The target was a polyketide cyclase/dehydrase/lipid transport protein from Dactylosporangium.

Target sequence: MTVDFRDTITIAAPAAVAGDIMKAVQEWPSWTASVSSAVRSRSGPLTVGETVVVTQPKLRPATWTVTEVGAGGFEWRSDSAPGVRNVGGHWASDNGDGTCTAELTLSFAGPLARVVTLLYSRLIRRYIRMEAEGLKRAAEAAAQTS

Starting minibinder sequence: NNLTPEEFEARVQADLKKVLALLTGQIQKFERRALAALERTGKSTEANRQKVRALARAGQAWVEEALPQAVRAYVETE

Here is the predicted structure of the unmutated complex.
């Protein structure tokens, strides 16, 4: 059983700029109120296999393992509850006109995925929207200074 | 919302009871269906049945721990 959440946003900046901001996961609290802290297990470029402990308002802390990194973003996974695995996708792609589209995804998989998503679906959608809007602001500001 | 503190707490307790019953029902449904699937596929060993029951119990404990705060957040945003 899989339950999926998805949001997109158009950003007046190149995909690489948005991607770099998303990959700096330790800085997320500075641009989205949906993340209280993000503590990485290592320094340097975001690396497949590293863990990040993320704390969000009204949620229990979660340990995410990075599963993919690219120029436009990254993917990570976590186990949020018994019998449930989450995958979070964070990808930006160029539109060909100097803007990019960022796509933020979160999937819940496993036998109890419906229980978790029935409990948290409104908060999940709100936090994904906050992340998308915060990313847009941060990426557009960064593009203006370059 | 325009609820007094007493009305807010009463609404939280009423909604907590409803949501707990709903999520408990979903966990019980999972357990029944998973045990039936083990029988249907010829995999109904005691070890496998015990794993299914343990997951259902862990899911129930998780719901009971998480639910009060989640319901309060829900009532605040309605």
């Amino acid at each position: 059983m899989t339950v999926d959440f998805r949001d997109t946003i158009t950003i007046a900046a190149p995909a690489a700029v948005a991607g770099d901001i998303m990959k700096a996961v330790q800085e997320w609290p500075s641009w989205t109120a949906s993340v209280s802290s993000a503590v990485r297990s290592r320094s340097g470029p975001l690396t497949v296999g590293e863990t990040v402990v993320v704390t969000q308002p009204k949620l229990r802390p979660a340990t995410w393992t990075v599963t993919e990194v690219g120029a436009g973003g990254f993917e990570w996974r976590s186990d949020s509850a018994p019998g449930v695995r989450n995958v979070g996708g964070h990808w930006a792609s160029d539109n060909g006109d100097g803007t990019c589209t960022a796509e933020l995804t979160l999937s819940f998989a496993g036998p109890l995925a419906r229980v978790v998503t029935l409990l948290y679906s409104r908060l999940i959608r709100r936090y994904i929207r906050m992340e998308a809007e915060g990313l847009k602001r941060a990426a557009e500001a960064a593009a203006q200074t370059s | 919302n325009n609820l007094t503190p007493e009305e807010f707490e009463a609404r939280v307790q009423a909604d907590l009871k409803k949501v707990l019953a709903l999520l408990t029902g979903q966990i019980q449904k999972f357990e029944r269906r998973a045990l039936a699937a083990l029988e249907r596929t010829g995999k109904s060993t005691e070890a496998n049945r015990q794993k299914v029951r343990a997951l259902a119990r862990a899911g129930q404990a998780w719901v009971e721990e998480a639910l009060p705060q989640a319901v309060r957040a829900y009532v605040e945003t309605e």

All structures were computed rather than measured, as was every judgment that an edit strengthened, weakened or preserved binding.

Consider the binder edit Q26H, which left predicted binding about the same. Q26, in the binder's first helix, rested against target L118. Histidine kept that contact and also reached target R114, but merely touching the arginine, without an opposite charge to offer it, apparently added little. The starting design remained the incumbent, the best design so far and the basis for the next edit.

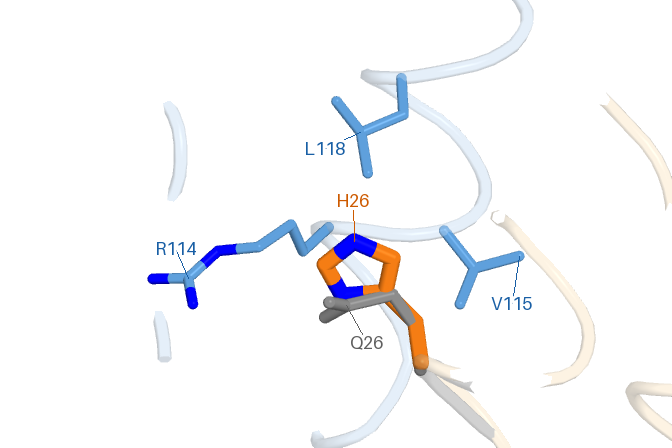
Q26H is shown with the old side chain in gray, the new one in orange, and target R114, V115 and L118 in blue. The close-ups each come from a single predicted structure, whose polar contacts are dashed; the text counts only contacts that most of the models share.

In silico, Q69E did not appreciably alter affinity for the target. Q69, in the binder's second helix, lay against target K58. A glutamate might have paired with that lysine, yet it made no lasting target contact, while binder E65 gained a backbone hydrogen bond with target R60. Loss and gain may have cancelled, and the edit was not kept.

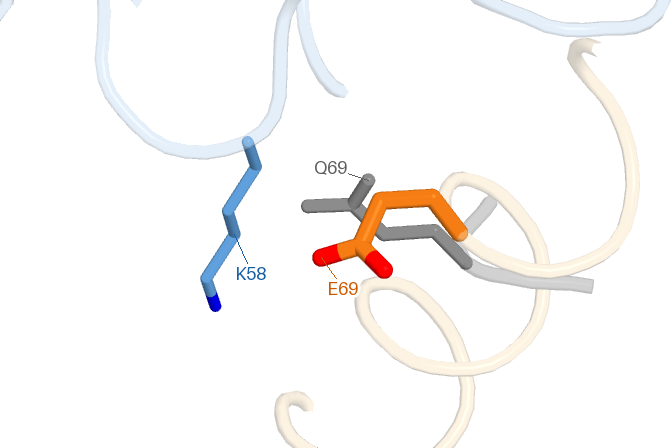
Q69E is shown beside target K58.

As for F30N, the variant was predicted to bind far more loosely than the incumbent. The ring of F30, in the binder's first helix, had covered P111 and L112 in a target loop. With asparagine there, the binder could not be placed reliably on the target. A short polar amide was probably a poor substitute for a broad ring on this nonpolar patch.

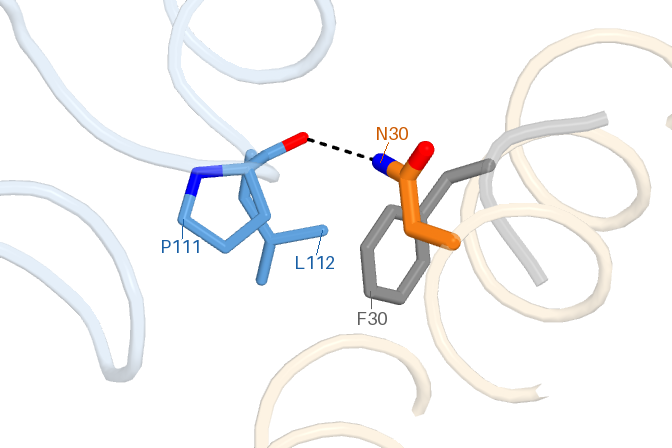
F30N is shown with target P111 and L112.

One would expect the Q26W variant to bind more weakly than the incumbent, according to the calculation. The binder's glutamine had leaned on target L118, and tryptophan offered more nonpolar surface, but no trustworthy model of the complex emerged. The bulky indole may have been hard to accommodate, although there were no dependable contacts to confirm this.

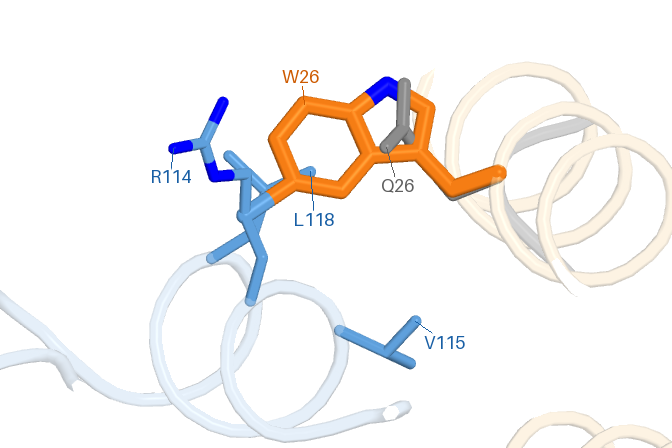
Q26W is shown near target R114, V115 and L118.

W62Q was evaluated for its effect on binding, and the prediction was strongly unfavorable. W62, in the binder's second helix, spanned target A81 and P82 and the helical residues V116, L119 and Y120. The glutamine variant had no well-defined bound position. Glutamine can donate a hydrogen bond, as tryptophan can, but presumably could not fill this largely hydrophobic site.

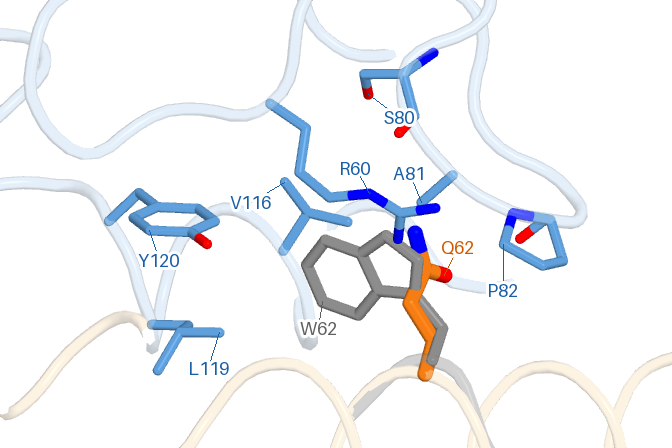
W62Q is laid onto the incumbent's pose, with target residues including A81, P82, V116, L119 and Y120.

Consider next F30M, which greatly worsened predicted binding. Methionine preserved the nonpolar character of the binder side chain facing target P111 and L112, yet the arrangement of the complex became uncertain. Together with the asparagine result, this suggested that hydrophobicity alone was insufficient and that the flat, rigid ring mattered. Aromatic faces often stack well against proline.

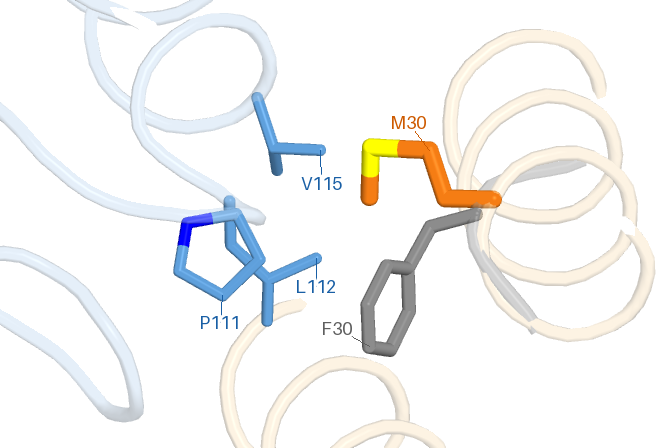
F30M is laid onto the incumbent's pose beside target P111, L112 and V115.

In silico, W62G sharply lowered affinity for the target. Glycine removed the entire binder side chain that had bridged target P82 and the helix carrying Y120, and no convincing bound structure was found. It also favors helices poorly, so both lost packing and a less stable second helix could have contributed.

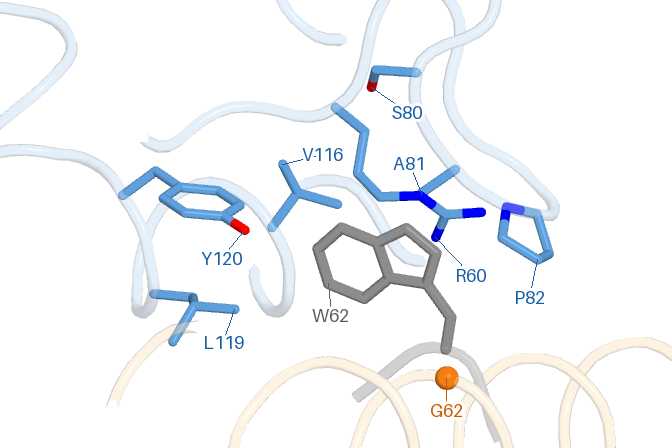
W62G is superimposed on the incumbent's pose, with target residues including A81, P82, V116 and Y120.

With L55E, the binder was predicted to hold the target far more loosely. L55, in the binder's second helix, had nestled against target P82, P111 and L112, where two loops came together. The variant could not be positioned with confidence. Burying a carboxylate among these nonpolar residues would strip it of water without supplying a partner, a likely reason for the loss.

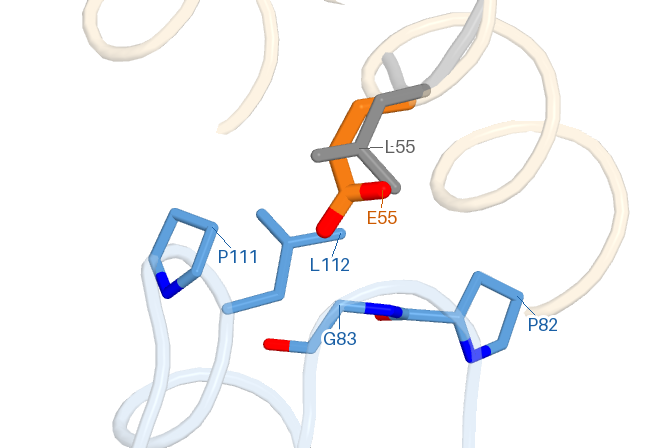
L55E is laid onto the incumbent's pose among target P82, G83, P111 and L112.

The K43L variant was expected to bind about as tightly as the incumbent. Position 43 lay in a binder loop, where neither lysine nor leucine made a persistent contact with the target. Extra hydrophobic surface seemed to bring no benefit when it had nothing on the target to cover, and the lysine stayed.

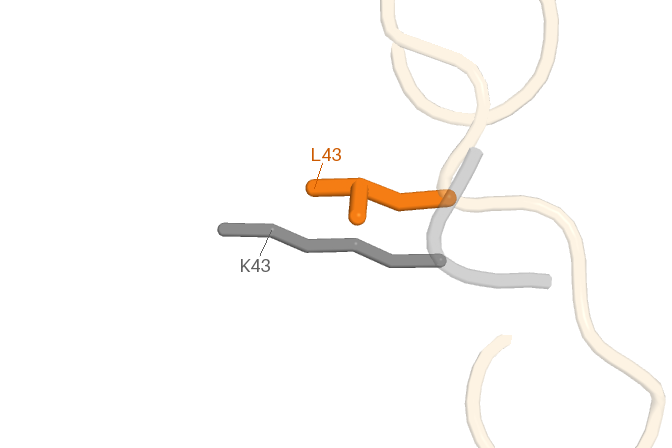
K43L is shown with no target residue close enough to be drawn.

F30W was assessed for its effect on binding, and the computed call was neutral. Tryptophan lay against target P111 and L112 just as phenylalanine had. Its tolerance, where asparagine and methionine had been costly, supported the idea that this patch preferred an aromatic face. The larger ring brought no evident advantage, so the binder retained F30.

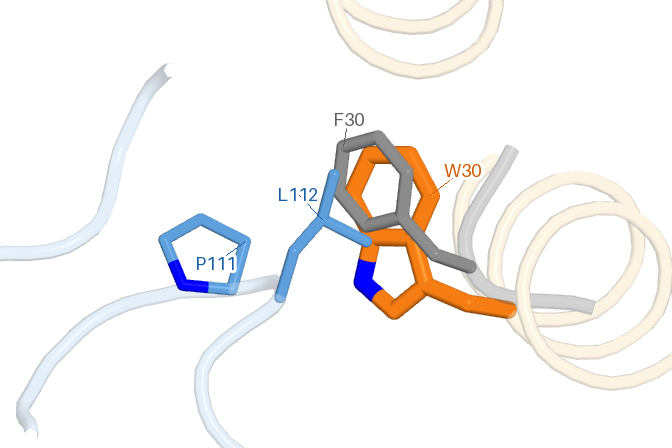
F30W is shown beside target P111 and L112.

Consider I27V, which worsened predicted binding. I27, in the binder's first helix, had been in contact with target V115. Valine is also branched and nonpolar but is shorter by one carbon, and with it the binding geometry was left unresolved. The extra reach of isoleucine may have been needed for a snug fit.

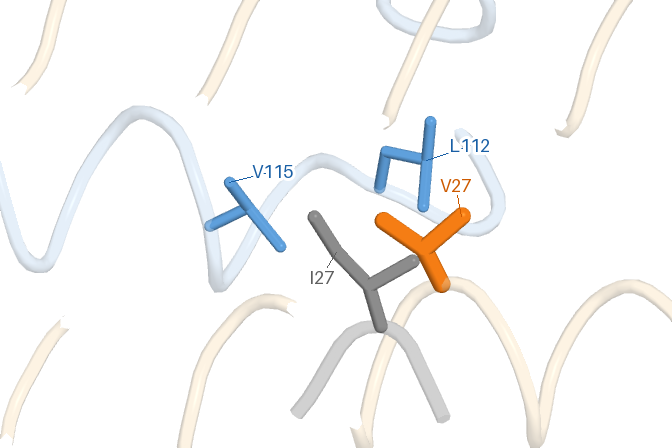
I27V is shown with target L112 and V115.

In silico, W62L lowered affinity by a wide margin. Leucine kept binder position 62 hydrophobic and is well suited to a helix, yet the variant gave no reliable complex. Its compact, branched side chain probably could not stretch from target A81 and P82 across to L119 and Y120 as the indole had.

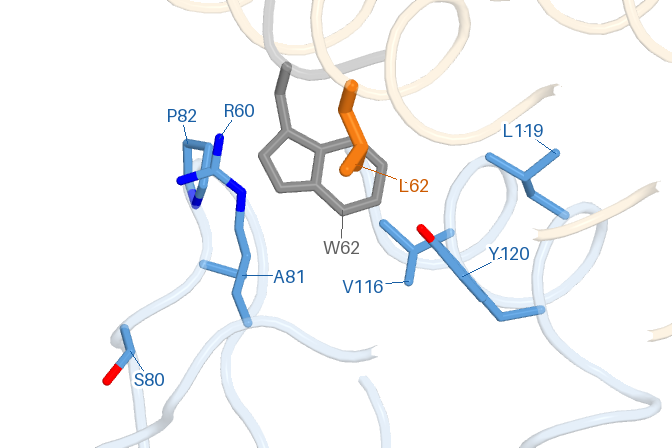
W62L is shown among target residues including A81, P82, V116, L119 and Y120.

As for W62M, the modelled binding was again far looser than the incumbent's. Methionine is longer and more flexible than leucine, but it too left the binder's placement in doubt. The site between target P82 and Y120 appeared to require something that neither aliphatic side chain supplied, plausibly a broad, flat surface.

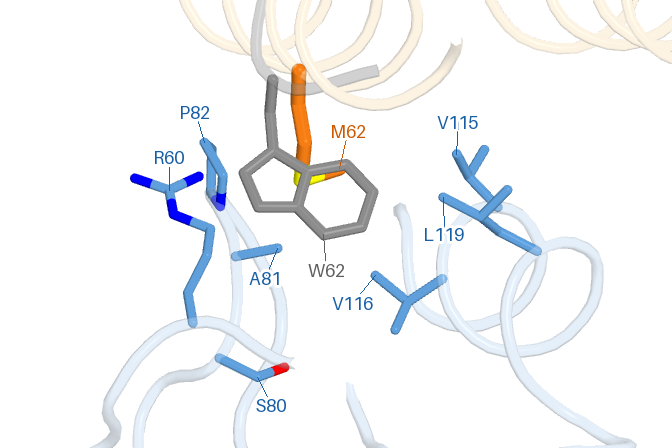
W62M is laid onto the incumbent's pose, with target residues including A81, P82, V115, V116 and L119.

One would expect the W62F variant, from its model, to bind about as tightly as the incumbent. Phenylalanine preserved the contacts with target A81, P82 and Y120, gave up V116 and L119, and picked up R60. Of the replacements tried at this binder position, only the aromatic one was tolerated, which pointed to the ring as the essential feature. The starting design, with W62, remained the incumbent.

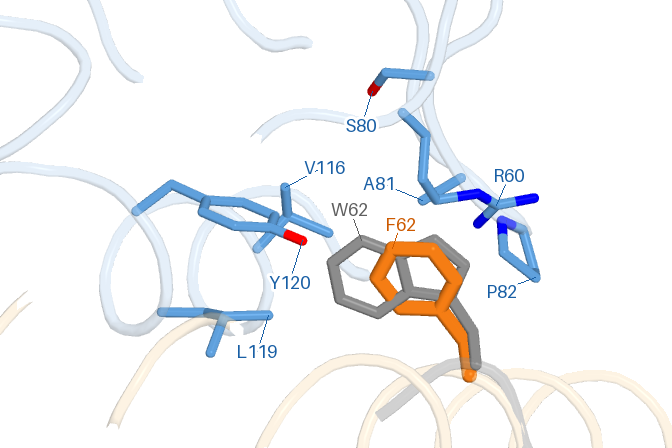
W62F is shown among target residues including R60, A81, P82 and Y120.

A66N was evaluated for its effect on binding, and the prediction was strongly favorable. A66, in the binder's second helix, only grazed target L119 and Y120. Asparagine brushed the same residues and also target R60. Such light contacts did not explain so large a gain. A small polar amide may have suited the boundary between the hydrophobic patch and the arginine, but no specific hydrogen bond was evident. The A66N variant became the incumbent.

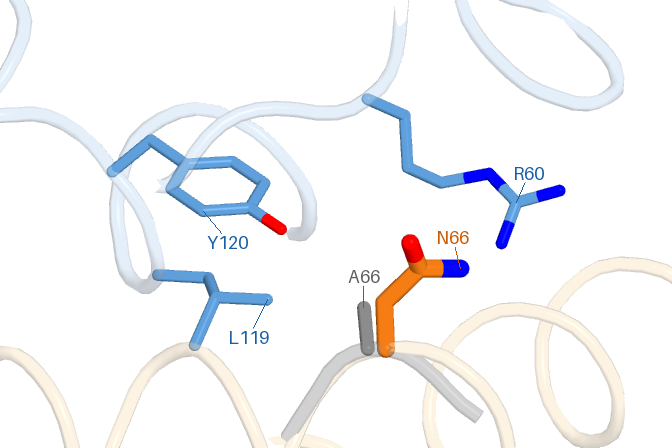
A66N is shown with target R60, L119 and Y120.

Consider F30L, which worsened predicted binding relative to this new incumbent. Where phenylalanine had sat firmly on target P111 and L112, leucine only skimmed them and V115. Binder L67 settled against target L119, but evidently did not make up the difference. The looser fit was consistent with a need for an aromatic ring at binder position 30, and the edit was dropped.

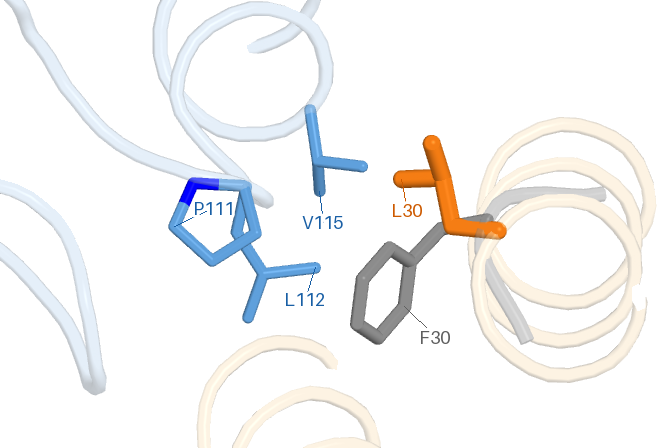
F30L is shown near target P111, L112 and V115.

In silico, A73D left affinity essentially unchanged. A73, toward the end of the binder's second helix, touched target K58. Aspartate maintained that contact and formed a salt bridge with the lysine, while binder E78 gained one with target R122. Ion pairs near solvent often barely repay the cost of displacing water and restraining side chains, which may have been the case here. The edit was not carried forward.

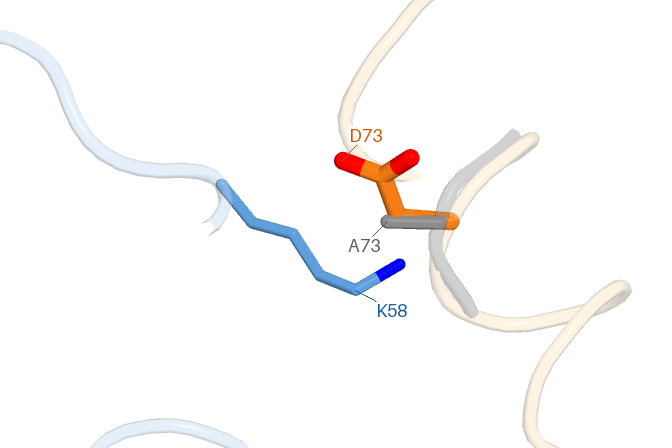
A73D is shown beside target K58.

With Q26E, the binder was predicted to hold the target more tightly. Glutamate, nearly the same shape as glutamine, retained the contact with target L118 and added a salt bridge to target R114. Histidine had reached that arginine without benefit and tryptophan had been harmful, so the gain probably came from adding a complementary charge without adding bulk. Q26E joined A66N in the incumbent.

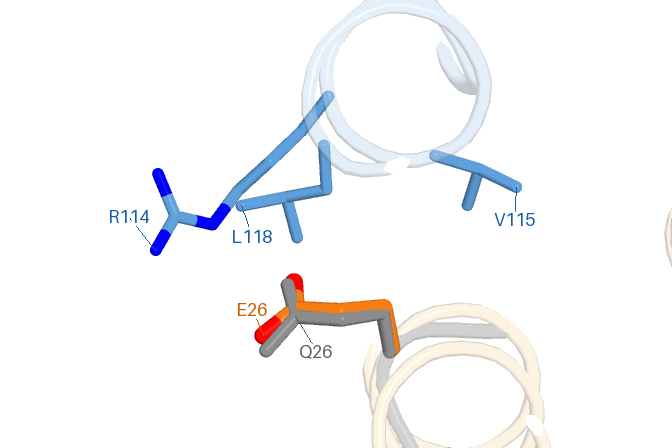
Q26E is shown with target R114, V115 and L118.

The L67A variant was expected to bind more tightly than the incumbent. L67, in the binder's second helix, had made only glancing contact with target L119, whereas the smaller alanine fitted closely against it. Binder Q69 also came to rest on target K58, as it had in the starting design. Removing bulk may have let the helix seat more closely on the target, and the edit was kept.

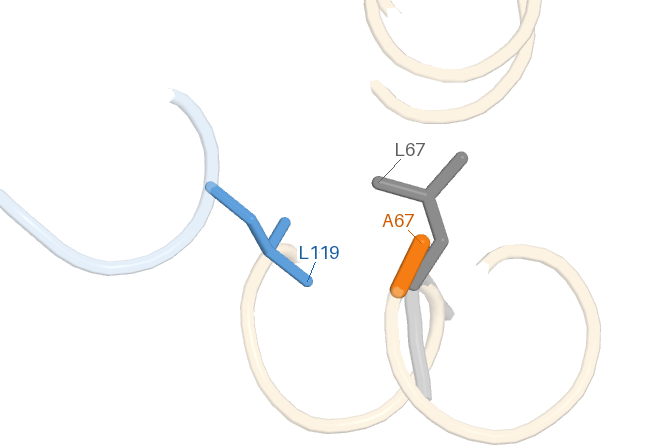
L67A is shown beside target L119.

The best design overall was Q26E/A66N/L67A. It was predicted to bind far better than the starting design, and its interface was modelled with confidence.

Final sequence: NNLTPEEFEARVQADLKKVLALLTGEIQKFERRALAALERTGKSTEANRQKVRALARAGQAWVEENAPQAVRAYVETE

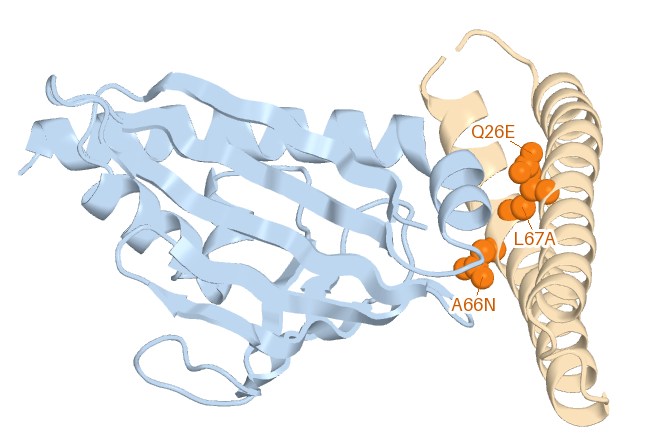
The whole final complex is shown with the target in pale blue, the binder in pale orange, and the side chains changed by Q26E/A66N/L67A as orange spheres.

For this target, the predictions favored a hydrophobic center built around aromatic side chains at binder positions 30 and 62. Phenylalanine or tryptophan served at either, with position 30 covering target P111 and L112, and position 62 reaching from target A81 and P82 to Y120. Around them, the models preferred leucine to glutamate at binder position 55 and isoleucine to valine at 27. Binder L23, A58, A70 and Y74 extended the packing, and binder E65 and E76 paired with target R60 and K58 respectively, although none of these was varied.

Beside that center, the predictions favored glutamate at binder position 26, opposite target R114, asparagine at 66, and a small alanine at 67 against target L119. They gave no reward for new negative charges at binder positions 69 and 73, or for leucine at loop position 43. The changes they argued against were nonaromatic residues at binder positions 30 and 62, even hydrophobic ones, along with a negative charge at 55, a shorter side chain at 27 and a bulky indole at 26.